# A minibinder against a DUF600 family protein

The target is a DUF600 family protein from Luteimonas.

Target sequence: MNAADKDALVRGIGELLLRDIATAGHDLDGYALIASYDDDGTRRISGFGYRDGEPPRAATPQTEVDAIGARLDELREATRVDGREPWTVCVIQLLRAGGRLHAEFVYEDAERWAITPETLAEVAERARPA

Starting binder: MKKKKLISVKKKKDKSGRVYFVIRLEKEIKDNVVEYYTFILFENEKGELELVPSYVELRKIKR

Every structure and binding outcome described here comes from computation rather than experiment.

## The end of the binder's fourth strand

The first mutant, E57D, is likely to bind the target less avidly than the starting design. Glu57, on the binder's fourth strand, lies against target Thr42 and Arg44 and forms a salt bridge with the arginine. Aspartate keeps the charge but is one methylene shorter, which may matter in this setting, although the mutant yields no reliable model to inspect.

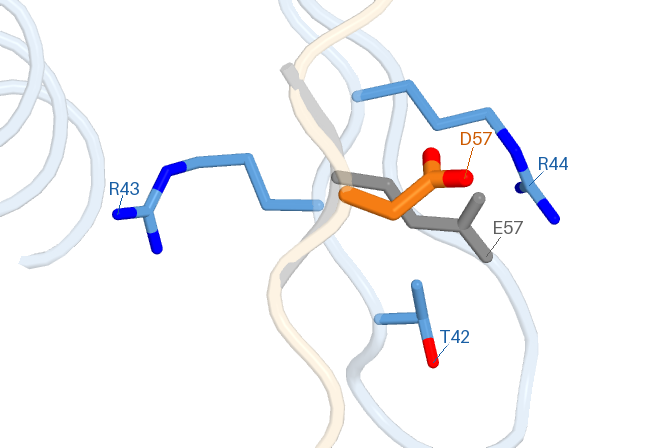
E57D beside target Thr42, Arg43 and Arg44, with the old side chain in gray, the new one in orange and target residues in blue. Dashes in these pictures mark polar contacts in a single prediction; the description keeps to bonds found in a majority of the models.

K60Q, farther along the strand, makes for a worse predicted binder. Lys60 has no consistent partner on the target, and the glutamine mutant cannot be placed with confidence, so the contacts leave the loss unexplained.

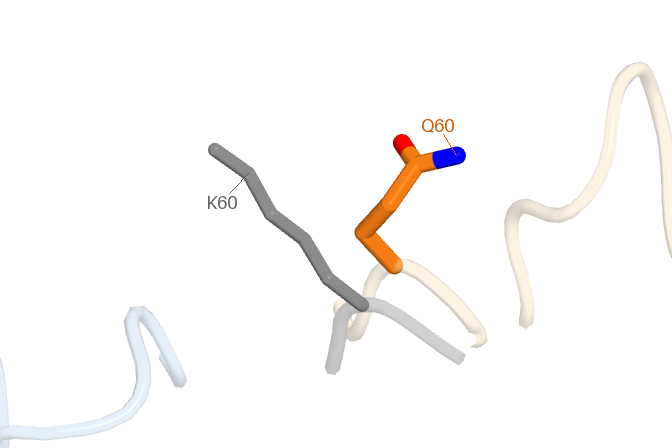
K60Q, with no target residue close enough to draw.

R59T is computed to be an affinity-reducing change. Binder Arg59 forms a salt bridge with target Asp40 and rests on and hydrogen-bonds to Thr42, despite the like charge of nearby Arg44. A short, neutral threonine probably cannot replace these interactions, though the mutant's binding mode is uncertain. The starting design remains the best so far.

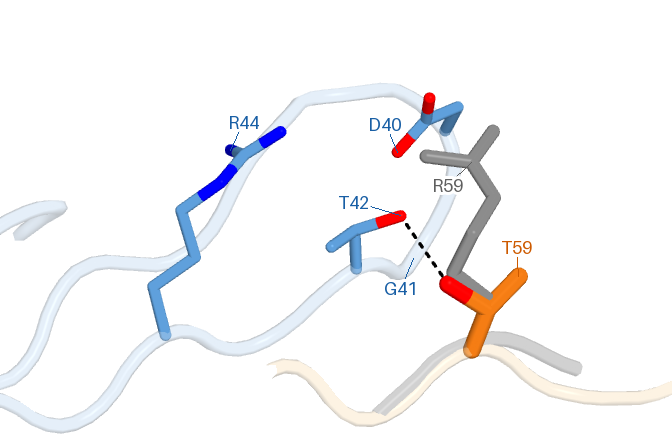
R59T beside target Asp40, Gly41, Thr42 and Arg44.

After L58R, the binder is predicted to hold the target more tightly than the starting design does. Like leucine, the arginine makes a backbone-to-backbone hydrogen bond with target Arg43 and lies against that residue. Its long side chain may pack well enough to offset the meeting of two positive charges.

Elsewhere, binder Phe39 and Pro53 gain contact with target Gln62. Binder Ile40 leaves target Pro117, Ser54 loses its hydrogen bond to target Ser46, and Arg59 loses its salt bridge, so the benefit may lie in a broader resettling. L58R is carried forward.

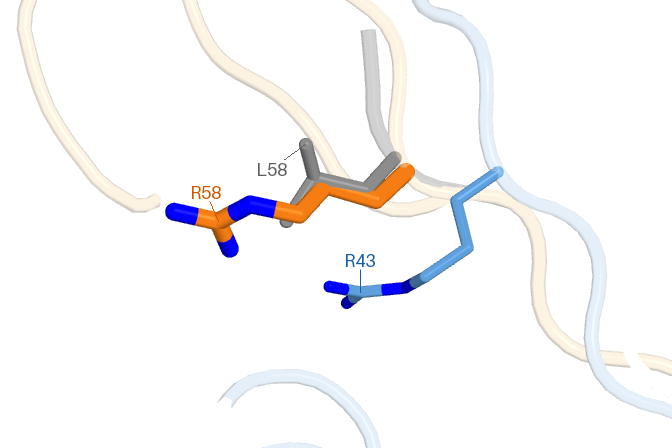
L58R beside target Arg43.

## Around target residues 57 to 66

The F39Q mutant's affinity is estimated to be lower than that of the best design so far. Phe39, on the binder's third strand, offers target Gln62 a broad aromatic surface. A flexible, polar glutamine may be a poor substitute, but no dependable model shows where it goes.

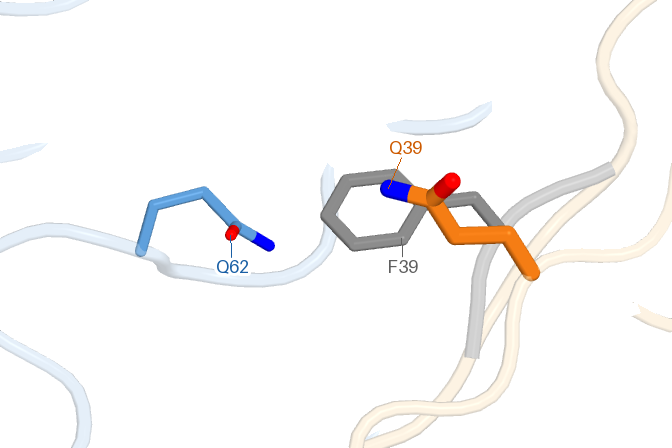
F39Q beside target Gln62.

The E50Q mutant is likely to bind about as well as the best design so far. Glu50, on the binder's fourth strand, only grazes target Arg57, and glutamine finds no lasting contact. The charge seems to contribute little, and the substitution is not kept.

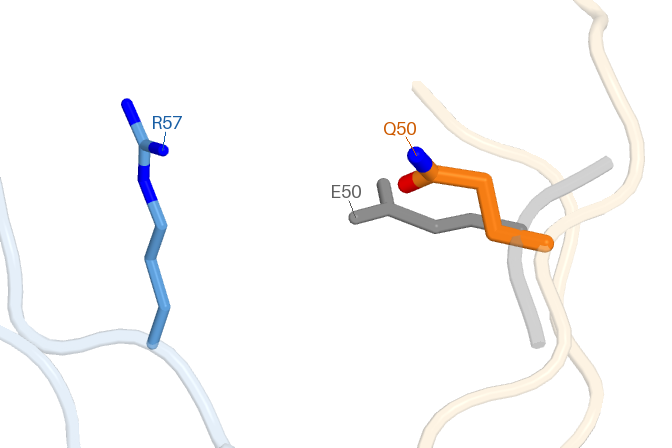
E50Q beside target Arg57.

Against the target, S54G makes for a worse binder in the calculations. Binder Ser54 has a backbone hydrogen bond with Thr60 in a target loop, whereas glycine merely brushes target Ile45, Ser46 and Thr60. Binder Tyr37, Phe39 and Val52 also lose their respective contacts with target Val65, Gln62 and Ala58. Binder Tyr20 gains target Pro117, but binder Asp14 and Arg24 approach like charges. Glycine's flexibility may loosen the middle of the fourth strand.

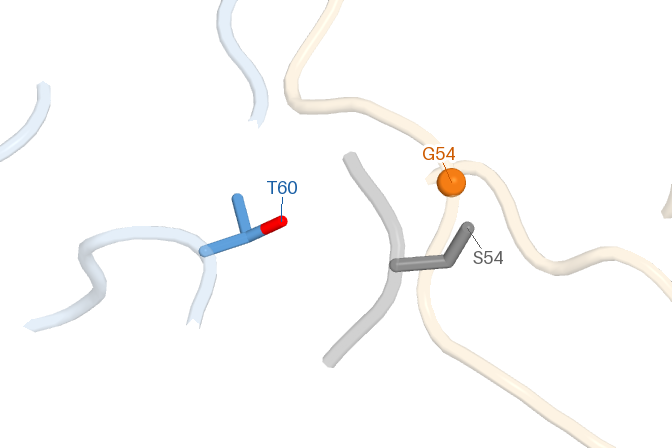
S54G beside target Thr60.

K27Y is predicted to reduce affinity sharply. Lys27, on the binder's second strand, forms a salt bridge with Asp66 in a target helix, and the mutant has no convincing bound arrangement. Exchanging a complementary charge for a bulky, neutral ring is a plausible cause.

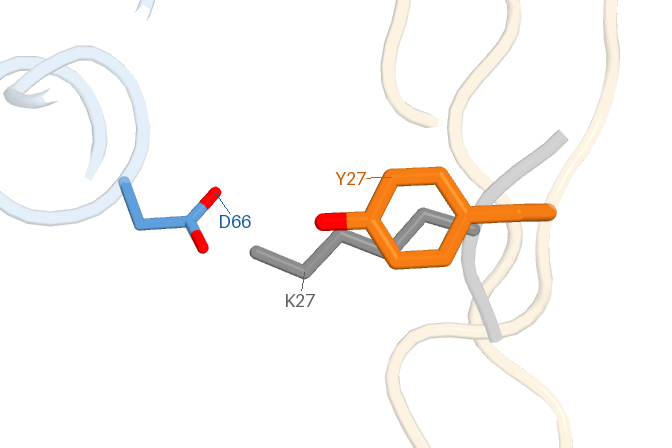
K27Y beside target Asp66.

After Y37H, the binder is expected to hold on more loosely than the best design so far. Tyr37, on its third strand, rests against Val65 in the same target helix. The smaller, more polar histidine may cover this hydrophobic side chain less well, although the mutant's placement is unresolved.

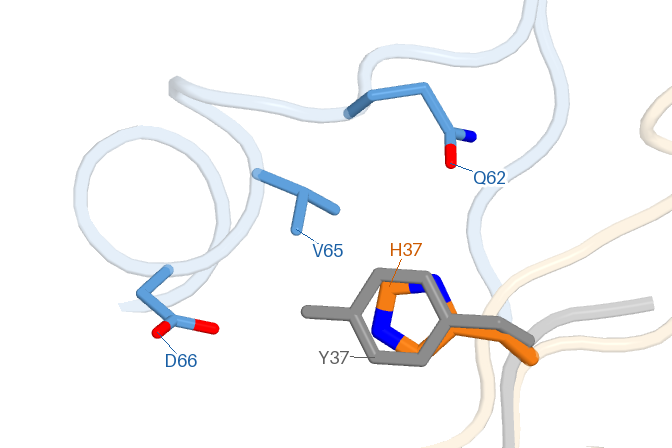
Y37H beside target Gln62, Val65 and Asp66.

## The target's arginine pair and the binder's periphery

E57D, now made in the L58R background, has a lower estimated affinity than the best design so far. Binder Glu57 here lies along target Arg44 and pairs with its charge. The shorter acid again gives no trustworthy complex.

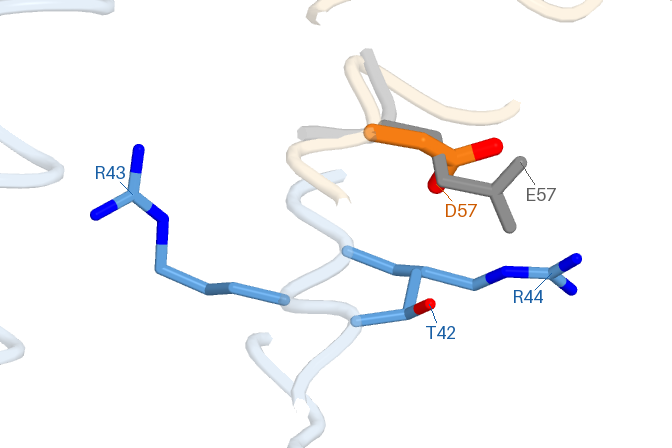
E57D beside target Thr42, Arg43 and Arg44.

The R58G mutant is likely to bind far less avidly than the best design so far. Binder Arg58 meets target Arg43 through both packing and a backbone hydrogen bond, while the mutant cannot be positioned reliably. Glycine could in principle make the hydrogen bond, but leucine and arginine also supply packing surface and a stiffer strand, which may be why both fare better.

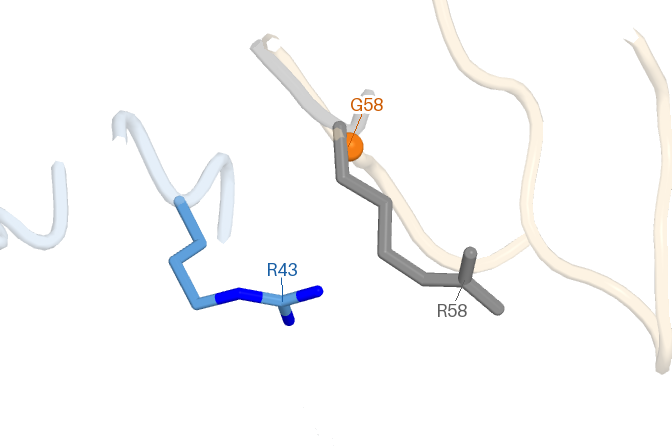
R58G beside target Arg43.

R18N makes for a better predicted binder. Neither arginine nor asparagine at this site on the binder's second strand touches the target consistently, so the contacts do not account for the gain. R18N is kept alongside L58R.

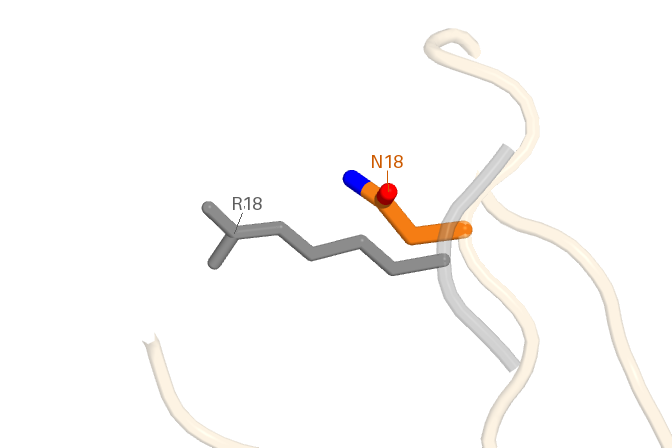
R18N, with no target residue close enough to draw.

K12Y is modelled as an affinity-reducing change. In this comparison, neither side chain at this site on the binder's first strand has a stable target partner, and the cause is unclear. Lys12 stays.

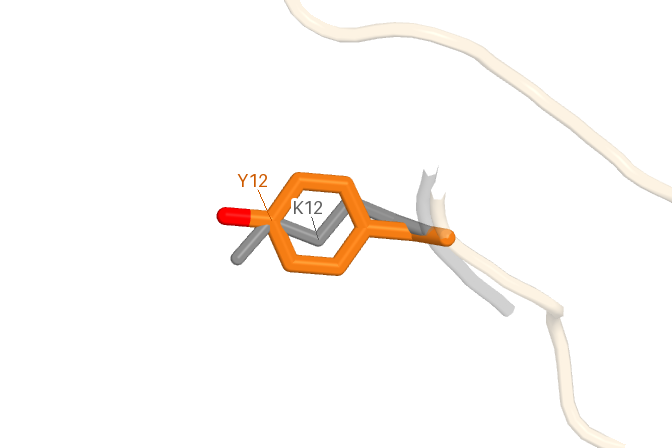
K12Y, with no target residue close enough to draw.

After E57D is made on top of L58R and R18N, the binder is predicted to grip more tightly than the best design so far. Aspartate preserves glutamate's packing against target Thr42 and Arg44 and its salt bridge with Arg44. Binder Tyr55 gains contact with target Ile115 and Thr116, while binder Lys27 loses its salt bridge to target Asp66.

The shorter acid may allow a slightly different seating. Only R18N distinguishes this background from the previous test of E57D, so a residue with no direct contact can evidently reverse a substitution's computed effect. E57D is carried forward.

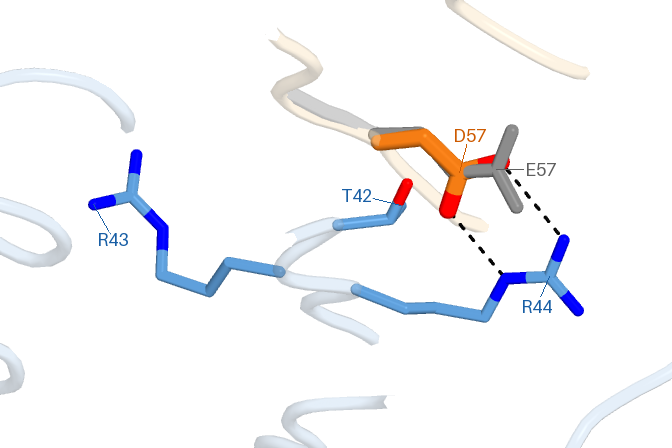
E57D beside target Thr42, Arg43 and Arg44.

## The paired strands and their flanks

The P53A mutant's affinity is estimated to exceed that of the best design so far. Binder Pro53 lies against target Ala59 and Thr60, with a backbone hydrogen bond to the latter. Alanine instead meets the hydrophobic target residues Phe48 and Leu120.

Binder Tyr20, Leu51 and Val52 gain contact with target Pro117, Ala58 and Leu120, respectively. Binder Val22 leaves target Pro117, Tyr37 leaves target Val65, and a salt bridge that the preceding design shows between binder Lys12 and target Glu118 disappears. Removing proline's backbone constraint may let the strand settle onto a more hydrophobic surface. P53A is retained.

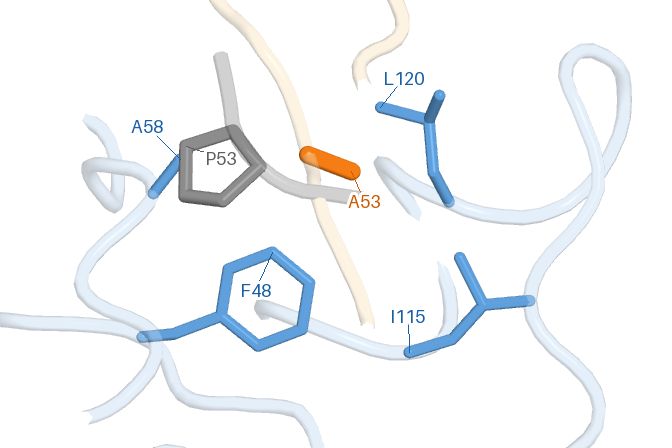
P53A beside target Phe48, Ala58, Ile115 and Leu120, with the old binder laid onto the new pose.

The S54L mutant is likely to bind far less avidly than the best design so far. Binder Ser54 hydrogen-bonds with target Thr60, partly through backbone atoms. With leucine the binder sits differently, and position 54 pairs with the backbone of target Ile45 and touches Val65, the role previously held by binder Val56. This suggests a slip in strand register. Together with S54G, it points to a site suited to a small polar side chain.

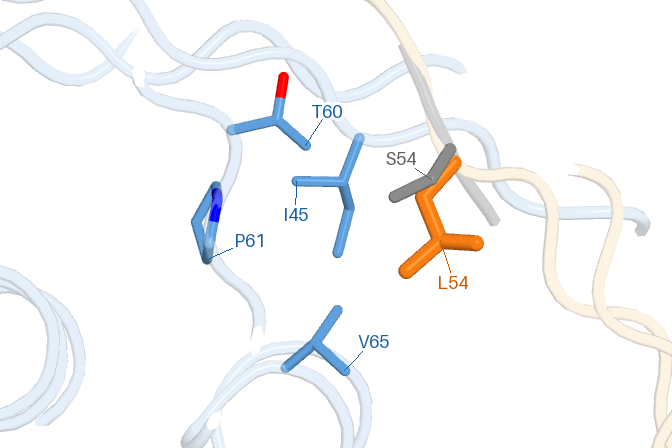
S54L beside target Ile45, Thr60, Pro61 and Val65, with the old binder laid onto the new pose.

D57L makes for a worse binder by prediction. Leucine still touches target Thr42 but gives up aspartate's packing and salt bridge with Arg44, and binder Tyr55 loses target Ile115. A negative charge appears valuable here, even though the preferred length of the acid depends on the background.

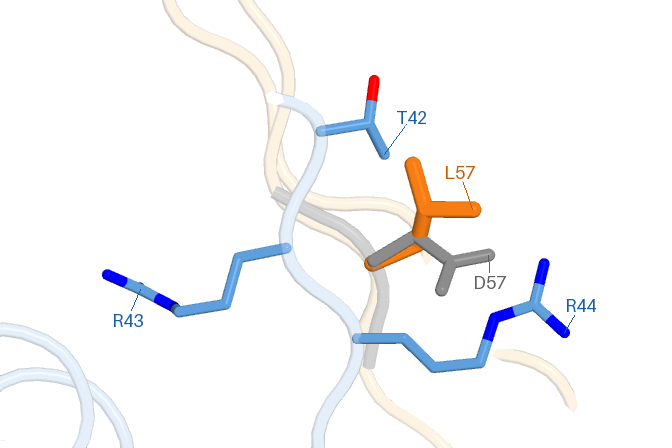
D57L beside target Thr42, Arg43 and Arg44.

R24K is computed to be roughly affinity-neutral. It preserves a positive charge on the binder's second strand, where neither side chain now engages the target steadily. Arg24 stays.

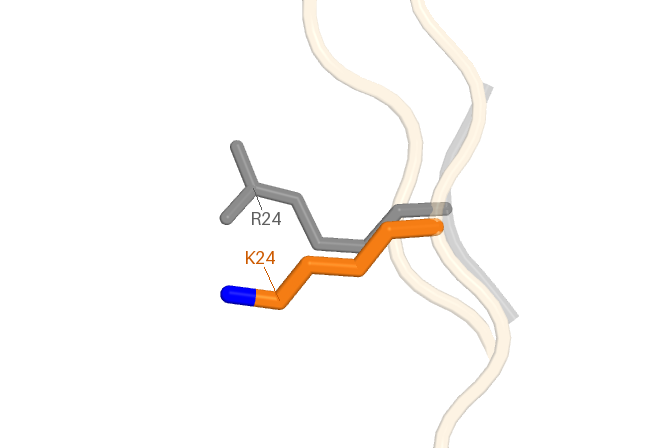
R24K, with no target residue close enough to draw.

After V56I, the binder is expected to hold on about as tightly as the best design so far. Both β-branched residues hydrogen-bond to the backbone of target Ile45 and rest against Val65. Isoleucine also reaches target Thr60, without evident benefit, so the binder keeps Val56.

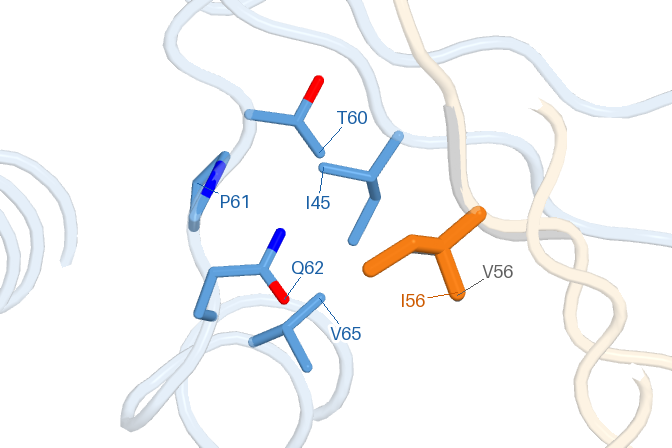
V56I beside target Ile45, Thr60, Pro61, Gln62 and Val65.

## The interface as a whole

The best design overall combines R18N, P53A, E57D and L58R. It is predicted to bind far better than the starting design, and its interface is modelled with confidence.

Final binder: MKKKKLISVKKKKDKSGNVYFVIRLEKEIKDNVVEYYTFILFENEKGELELVASYVDRRKIKR

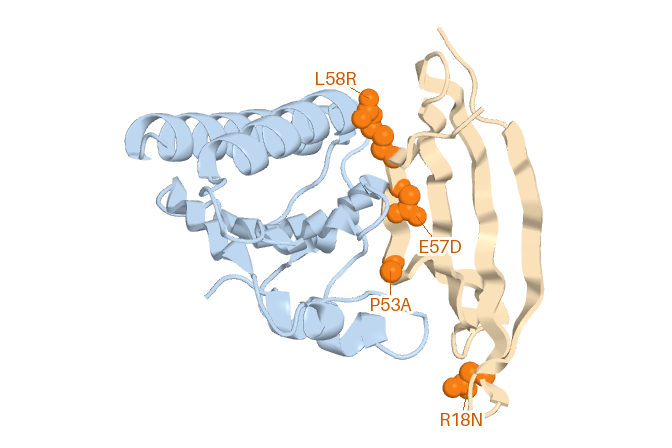
The final complex, with the target in pale blue, the binder in pale orange and side chains that differ from the start as orange spheres.

The predictions favor a binder whose fourth strand pairs with the target's strand, joining the backbones of binder positions 56 and 58 to target Ile45 and Arg43. Position 56 accepts valine or isoleucine against target Val65. Position 57 calls for an acid facing target Arg44, with aspartate preferred only once R18N has joined L58R. Position 58 does best with a long side chain, arginine outranking leucine despite its charge.

Earlier in the strand, they favor alanine at 53 against target Phe48 and Leu120, and serine at 54 beside target Thr60. Binder Leu51, Val52 and Tyr55 extend the packing, and Tyr20, Ile40 and Phe42 gather around target Pro117, though no mutant tests these positions.

The predictions disfavor glycine at binder positions 54 and 58, and leucine at 54 and 57. They also counsel caution with binder Lys12, Lys27, Tyr37, Phe39, Arg59 and Lys60: none has a steady contact in the final interface, yet the substitution tried at each lowers predicted binding in an earlier design.